# Designing a minibinder against MLP-like protein 43

The target is MLP-like protein 43, a plant protein from the fabids. Its site combines a helical stretch from D133 to L151, a strand from E8 to E12, and nearby loop residues including Q14, E37 and R38.

Target sequence: MALSGKVEAEIEIQAPAAKFYNIFRKQLHHIPNISTERVHGAKVHEGDWENVGSVKHWDYTIEGKKTNAKEKIEAIDDDNKSITYSFFDGEISESYKSLRATLQVIDKENGAIVKWTYEYEKLKENIAAASPDSYLDLATMITKDIDAHLLKA

The starting binder has 67 residues and three helices: DRRAEMRRLFREFLRIGNAIEPEYRPLVERYLAIRAGGGEDEEAIESFIAALREYLAKERARRAAQQ

Computed backbone of the complex, before any changes:
């Protein structure tokens, strides 16, 4: 039974691509203070905030439920404003064999396009953790919260 | 399926919506509340679909007027 797939979205933002990318690239620890209704905490579990191989612990709400996960930075491509993450531990590992997200921020004449791609392998059809579509929706809502934050400056 | 239509409209709302407008956040919270309730309240779903369509129509009109 193939339980693997991909979901993705391209989100319009008004903030400049470089400023948006910098939040994820250099200021990841600020996200709980930006998207406060969705992200409740972040801390370094292994390594640091920025480097490939580093692992963070996140507390967040998805599908109306507070939960947590580990997030590892798997790859960074600064030239293309792209970062790839993998998620594991806790509820995620009970439902997913793998769950990965790729962020790419693309320049636009006025603002930017933020592309999120989630690639997943479920352990079974009916999982207890949030669906891949729900994770994509969460990433999108966080994206809009960051955009709003950057525009208030 | 009305729930599928709601999700389709909400994703379009998230894709093009203007996050600094006062109408934006209440609509996000309405969606999340409906999903947290299991998506069983048909009246809430229909009312929300109408609200999303109204928002999207206004946003598209705003963009057309600027171009």
């Amino acid at each position: 039974m193939a339980l693997s797939g991909k979901v993705e979205a391209e989100i319009e933002i008004q903030a400049p691509a470089a400023k948006f990318y910098n939040i994820f690239r250099k200021q990841l620890h600020h996200i709980p203070n930006i998207s406060t209704e969705r992200v409740h905490g972040a801390k370094v579990h292994e390594g640091d905030w920025e480097n490939v191989g580093s692992v963070k612990h996140w507390d967040y709400t998805i599908e109306g439920k507070k939960t947590n996960a580990k997030e590892k930075i798997e790859a960074i491509d600064d030239d293309n404003k792209s970062i790839t993450y993998s998620f594991f531990d806790g509820e995620i590992s009970e439902s997913y064999k793998s769950l990965r997200a790729t962020l790419q921020v693309i320049d636009k004449e006025n603002g930017a396009i933020v592309k999120w791609t989630y690639e997943y392998e479920k352990l079974k059809e009916n999982i207890a953790a949030a669906s891949p579509d729900s994770y994509l929706d969460l990433a999108t809502m966080i994206t809009k919260d960051i955009d709003a934050h950057l525009l208030k400056a | 399926d009305r729930r599928a239509e709601m999700r389709r409209l909400f994703r379009e709302f998230l894709r093009i919506g203007n996050a600094i407008e006062p109408e934006y956040r209440p609509l996000v919270e309405r969606y999340l509340a409906i999903r947290a309730g299991g998506g069983e309240d048909e009246e809430a779903i229909e009312s929300f679909i109408a609200a999303l369509r109204e928002y999207l129509a206004k946003e598209r009109a705003r963009r057309a007027a600027q171009q």

Nothing here is measured in a lab: every structure and outcome is computed. Each candidate is made from the best design so far and compared with it.

## The second helix and the target's strand

Is the V28→M candidate worse at binding than the starting design? Yes, it is predicted to be far worse. V28, in the binder's second helix, rests against the target's M141. With methionine there, no reliable bound arrangement emerges, perhaps because the longer side chain lacks room. Valine stays.

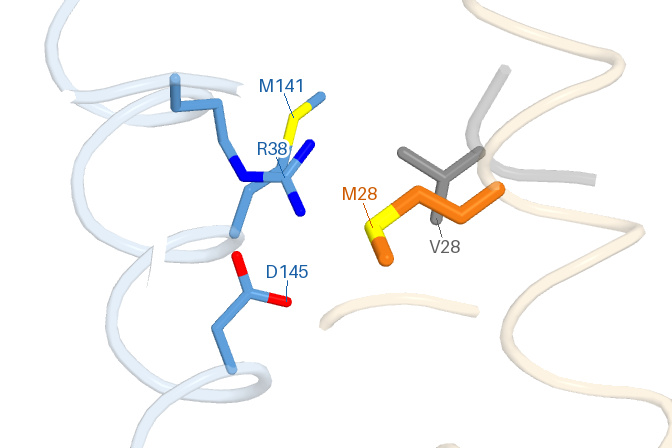
V28→M near the target's R38, M141 and D145, with the old side chain gray, the new one orange and target residues blue. The close-ups each come from a single predicted structure, whose polar contacts are dashed; the text follows the consensus of the predictions, so the two can differ.

What does R15→E do to the interaction? It tightens it in the prediction, and the mutation is carried forward. In the binder's first helix, R15 lies against the target's E10 and forms a salt bridge with E12. Glutamate gives up that bridge, keeps the backbone hydrogen bond to E12 and packs against both A9 and E10. The binder's R11 also trades packing on the target's D133 for packing on L136 and a hydrogen bond to the D133 backbone. Charge alone would favor arginine beside this acidic strand, so the gain may come from a better fit.

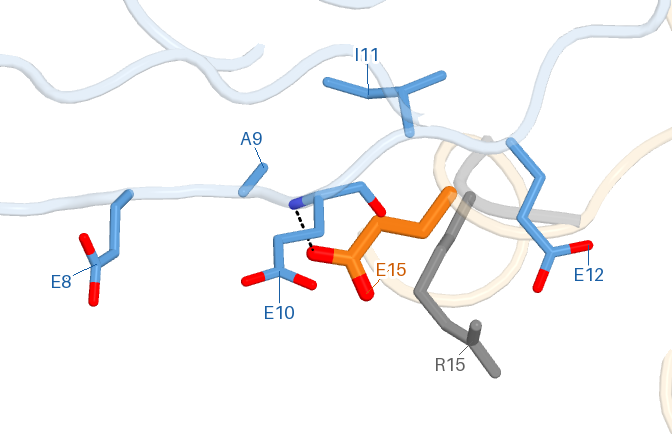
R15→E beside the target's strand from E8 to E12.

What is the verdict on V28→M with E15 in place? Unfavorable: predicted binding is much weaker. Valine only grazes the target's R38 and M141, whereas methionine packs against M141, but the binder's R11 loses its hydrogen bond to the D133 backbone. The extra bulk may nudge the binder out of position, and V28 remains.

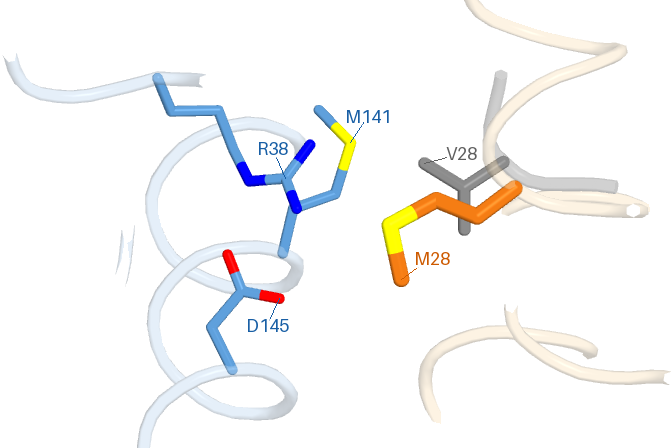
V28→M with the target's R38, M141 and D145.

Should L32→V be kept or tossed? Keep it, since modelled binding improves. One turn along from V28, the binder's leucine packs against the target's M141, while the shorter valine only brushes M141 and R38. The binder's E29 gains a salt bridge with R38, suggesting that a smaller side chain lets the second helix settle more favorably.

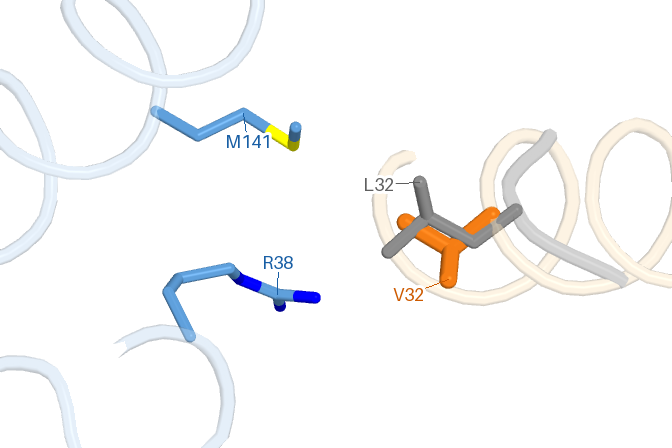
L32→V near the target's R38 and M141.

## The binder's loop and first helix

Does N18→Y + I20→F bind worse than the best design so far? Yes, far worse in the model, so it is dropped. Both positions lie in the loop after the binder's first helix. N18 hydrogen-bonds to the target's Q14, whereas tyrosine only packs against it. I20 covers the target's A148 and L151, whereas phenylalanine leaves A148 and lies against Q14 and L151. Either the lost hydrogen bond or the aromatic bulk could be responsible.

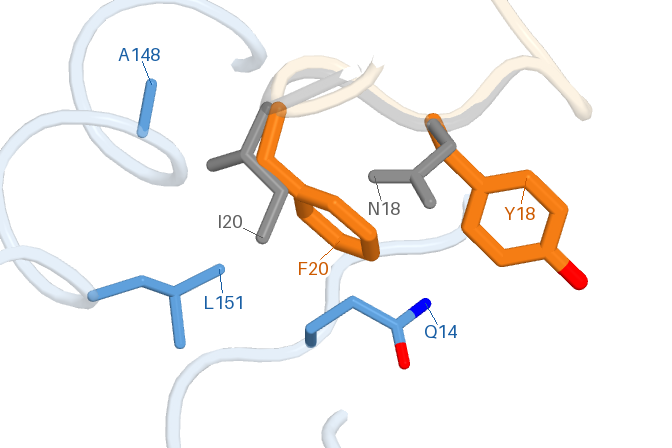
N18→Y + I20→F with the target's Q14, A148 and L151.

How does E15→R + I20→D affect the interaction? It is predicted to loosen it greatly, and neither mutation is kept. Arginine regains the salt bridge with the target's E12 but loses the A9 packing and a hydrogen bond that glutamate now makes to the E10 backbone. Aspartate hardly reaches the target's Q14 and L151, leaving A148 behind. The binder's R11 loses L136 and the D133 backbone, and its A19 leaves K144. A new salt bridge from the binder's R35 to D137 evidently cannot compensate.

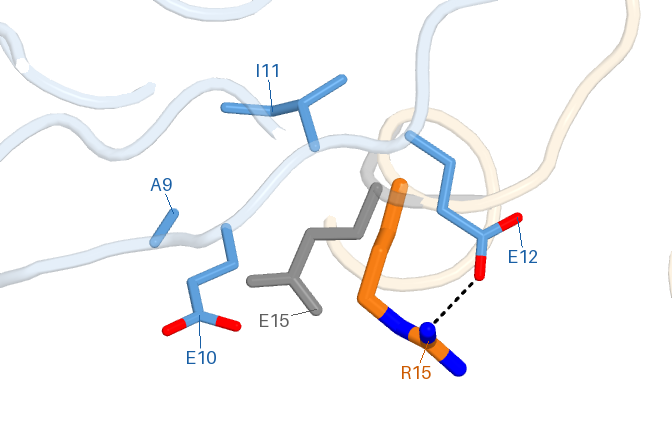
E15→R beside the target's A9, E10, I11 and E12.

What is the binding verdict on R11→K + E15→R? Unfavorable: computed binding is weaker, and the pair is set aside. Lysine preserves R11's salt bridges with the target's D133 and D137, but not its L136 packing or its hydrogen bond to the D133 backbone. R15 again pairs with E12 and gives up A9 and E10. Charge pairing alone seems insufficient, though the blame cannot be divided between the mutations.

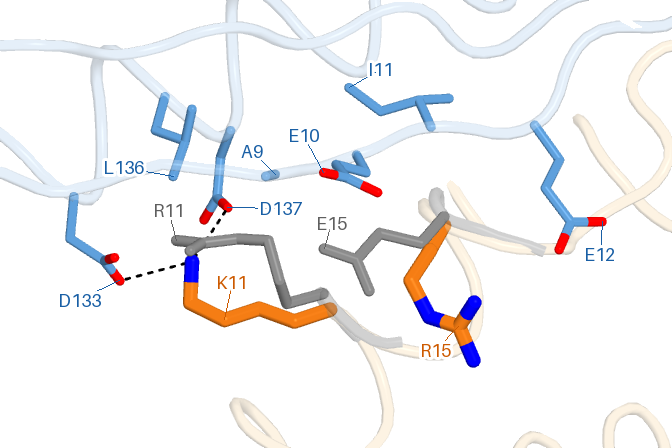
R11→K + E15→R with the target's A9 to E12, D133, L136 and D137.

## Along the second helix and its loop

Keep or toss P26→S? Either would do, as predicted binding is about the same. Neither proline nor serine at this position in the binder's second helix makes lasting contact with the target, which probably explains the indifference. P26 stays.

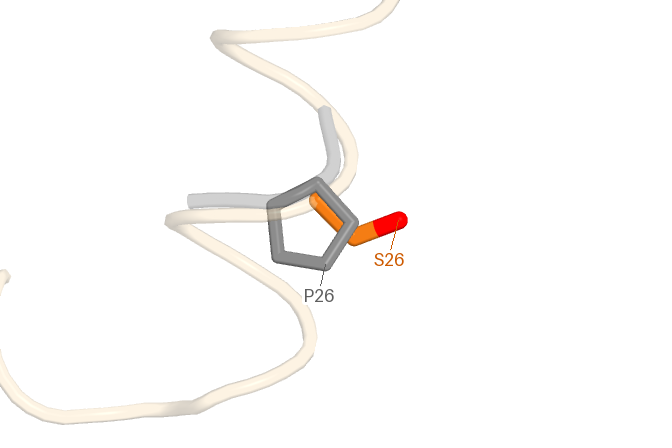
P26→S, with no target residue close enough to be drawn.

Is the E29→Y candidate a worse binder? Yes, according to the prediction, so E29 is retained. Glutamate pairs with the target's R38 while sitting near the like-charged E37. Tyrosine makes no stable target contact, and the binder's V28 loses the packing it has by now on M141, although its R25 gains a salt bridge with E37. The ring may disturb how this helix sits.

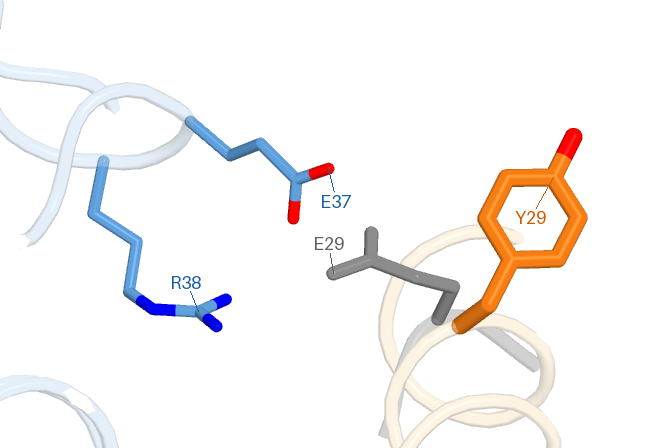
E29→Y near the target's E37 and R38.

What does I20→D do on its own? It loosens the modelled interaction and is rejected. Aspartate hydrogen-bonds to the target's Q14 but abandons A148 and L151. A small, charged side chain is poorly suited to covering that hydrophobic patch, which probably also contributes to the setback with E15→R + I20→D.

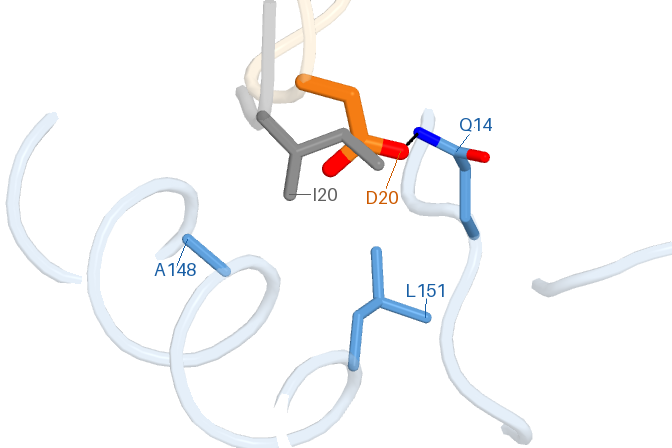
I20→D with the target's Q14, A148 and L151.

## Facing the target's helix and loops

What is the verdict on R11→E + N18→L? Strongly unfavorable for predicted binding, so both are discarded. The model finds no dependable placement for the binder. Glutamate would put negative charge beside the target's D133 and D137, and leucine's side chain cannot make N18's hydrogen bond to Q14. Repulsion is a plausible cause, but this candidate does not isolate it.

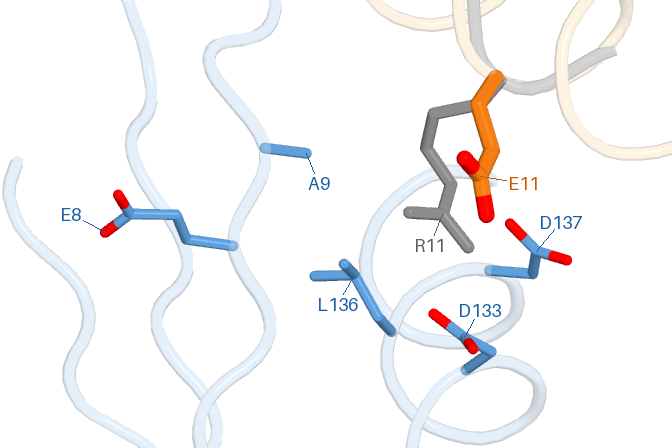
R11→E laid onto the earlier design's pose, with the target's E8, A9, D133, L136 and D137.

Is R7→Q one to keep or toss? Either, since computed binding hardly moves. R7, in the binder's first helix, has no consistent target contact, while glutamine hydrogen-bonds to the target's D137. An added polar contact need not pay, perhaps because it only replaces bonds to water. R7 remains.

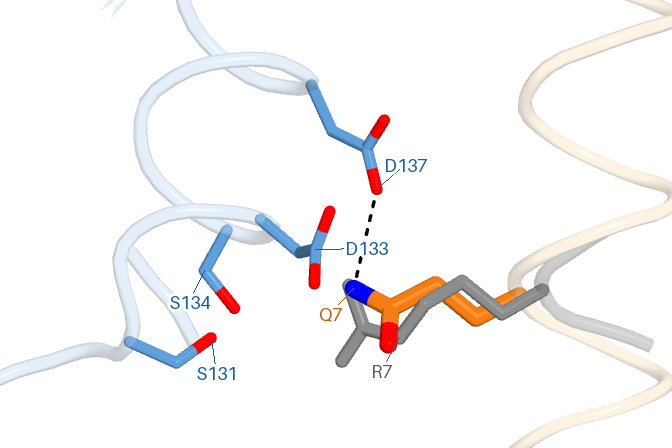
R7→Q near the target's S131, D133, S134 and D137.

Does F10→Q + R11→L bind worse than the best design so far? Yes, it is expected to bind far worse and is dropped. No trustworthy bound structure emerges. Glutamine removes the first-helix ring that packs against the target's M141, and leucine removes the charge that pairs with D133 and D137. Either loss could matter.

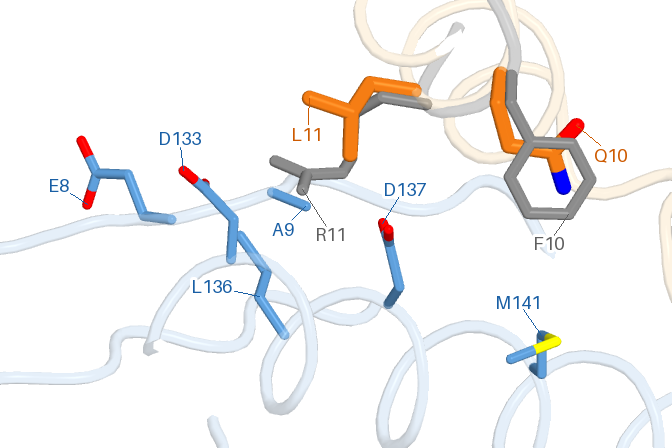
F10→Q + R11→L laid onto the earlier design's pose, with the target's E8, A9, D133, L136, D137 and M141.

What does E29→D do to the interaction? Nothing notable: it holds in the prediction, and E29 stays. The shorter acid remains near the target's E37 but loses the salt bridge with R38, while the binder's R25 pairs with E37. Tyrosine makes the same trade and fares worse, so losing R38 cannot alone explain that result. Aspartate's preservation of the V28 packing may be the difference.

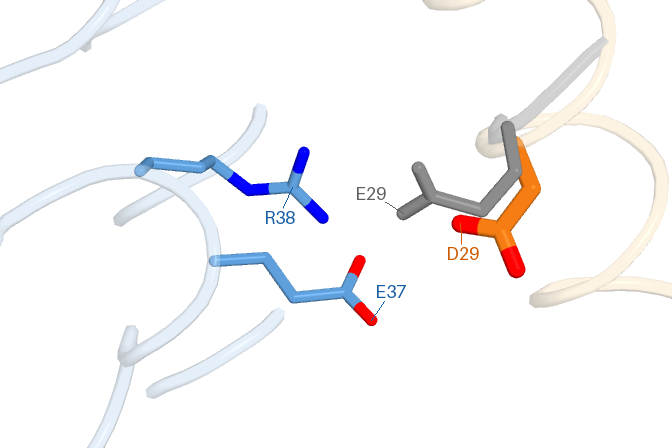
E29→D near the target's E37 and R38.

What is the binding verdict on I20→L? Indifferent, with no real predicted change. Leucine covers the target's A148 and L151 as isoleucine does, suggesting that this patch accepts either medium-sized aliphatic side chain. I20 is retained.

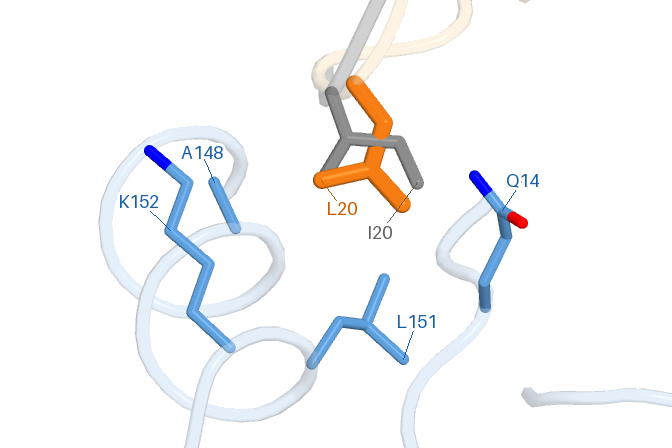
I20→L with the target's Q14, A148, L151 and K152.

Keep or toss R11→I? Toss it: modelled binding worsens sharply, and the binder has no convincing position on the target. Isoleucine offers neither arginine's salt bridges with D133 and D137 nor its hydrogen bond to the D133 backbone. As a lone mutation, it suggests that losing arginine could be enough to explain the earlier pairs containing R11→E and R11→L.

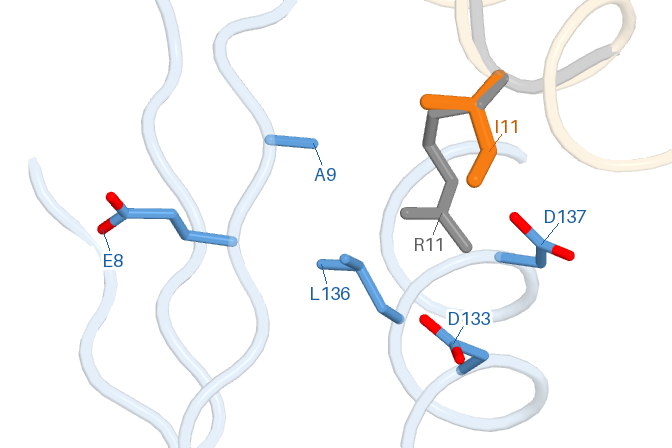
R11→I laid onto the earlier design's pose, with the target's E8, A9, D133, L136 and D137.

Is Y24→F + A50→R worse at binding than the best design so far? No, it is predicted to be better, and both mutations are kept. In the binder's second helix, phenylalanine packs against the target's K144 just as tyrosine does. Position 50, in the third helix, makes no sustained target contact with either side chain. The binder's A19 gains packing on A148, which may help, but neither mutation can be credited separately.

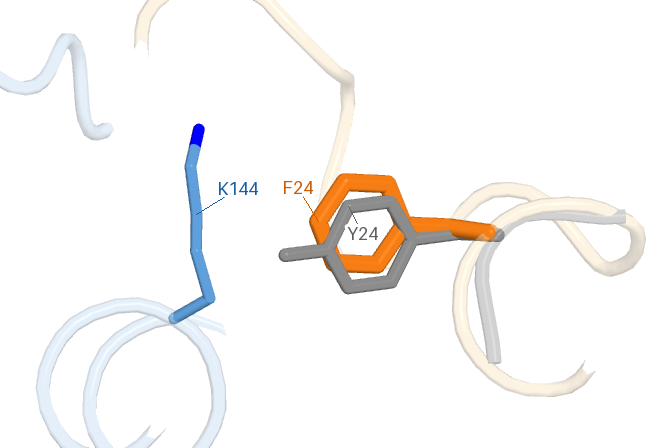
Y24→F beside the target's K144.

## What the target wants

The best design overall carries R15→E, L32→V, Y24→F and A50→R. It has a confidently modelled interface and is predicted to bind far better than the start.

Final sequence: DRRAEMRRLFREFLEIGNAIEPEFRPLVERYVAIRAGGGEDEEAIESFIRALREYLAKERARRAAQQ

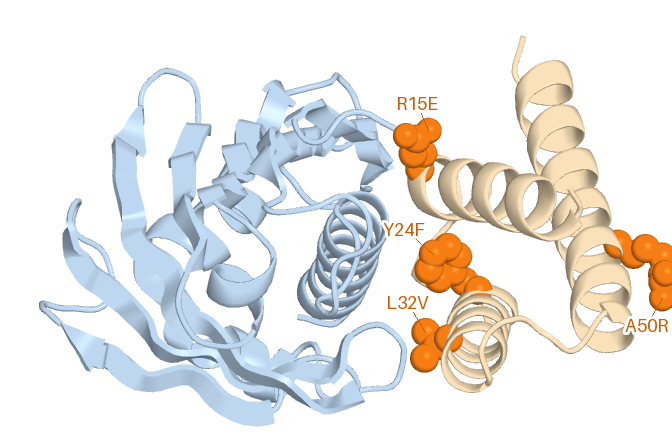
The final complex, with the target pale blue, the binder pale orange and side chains that differ from the start as orange spheres.

The predictions favor arginine at binder position 11, where it engages the target's D133, L136 and D137. Every candidate that replaces it fares worse, although lysine is tested only in a pair. At position 15 they favor glutamate against the target's strand, even at the cost of a salt bridge.

Around the target's M141, the favored arrangement is hydrophobic: the binder's F10 and L14, with compact valines at 28 and 32. Position 20 suits isoleucine or leucine over A148 and L151, and position 29 accepts either acid. The favored design also keeps N18 bonded to the target's Q14 and an aromatic ring at 24 against K144, though neither is tested alone.

The predictions argue against methionine at 28, aspartate at 20, tyrosine at 29, and the pairing of aromatic residues at 18 and 20. An extra salt bridge or hydrogen bond is no guarantee of a gain, especially where it comes at the expense of packing.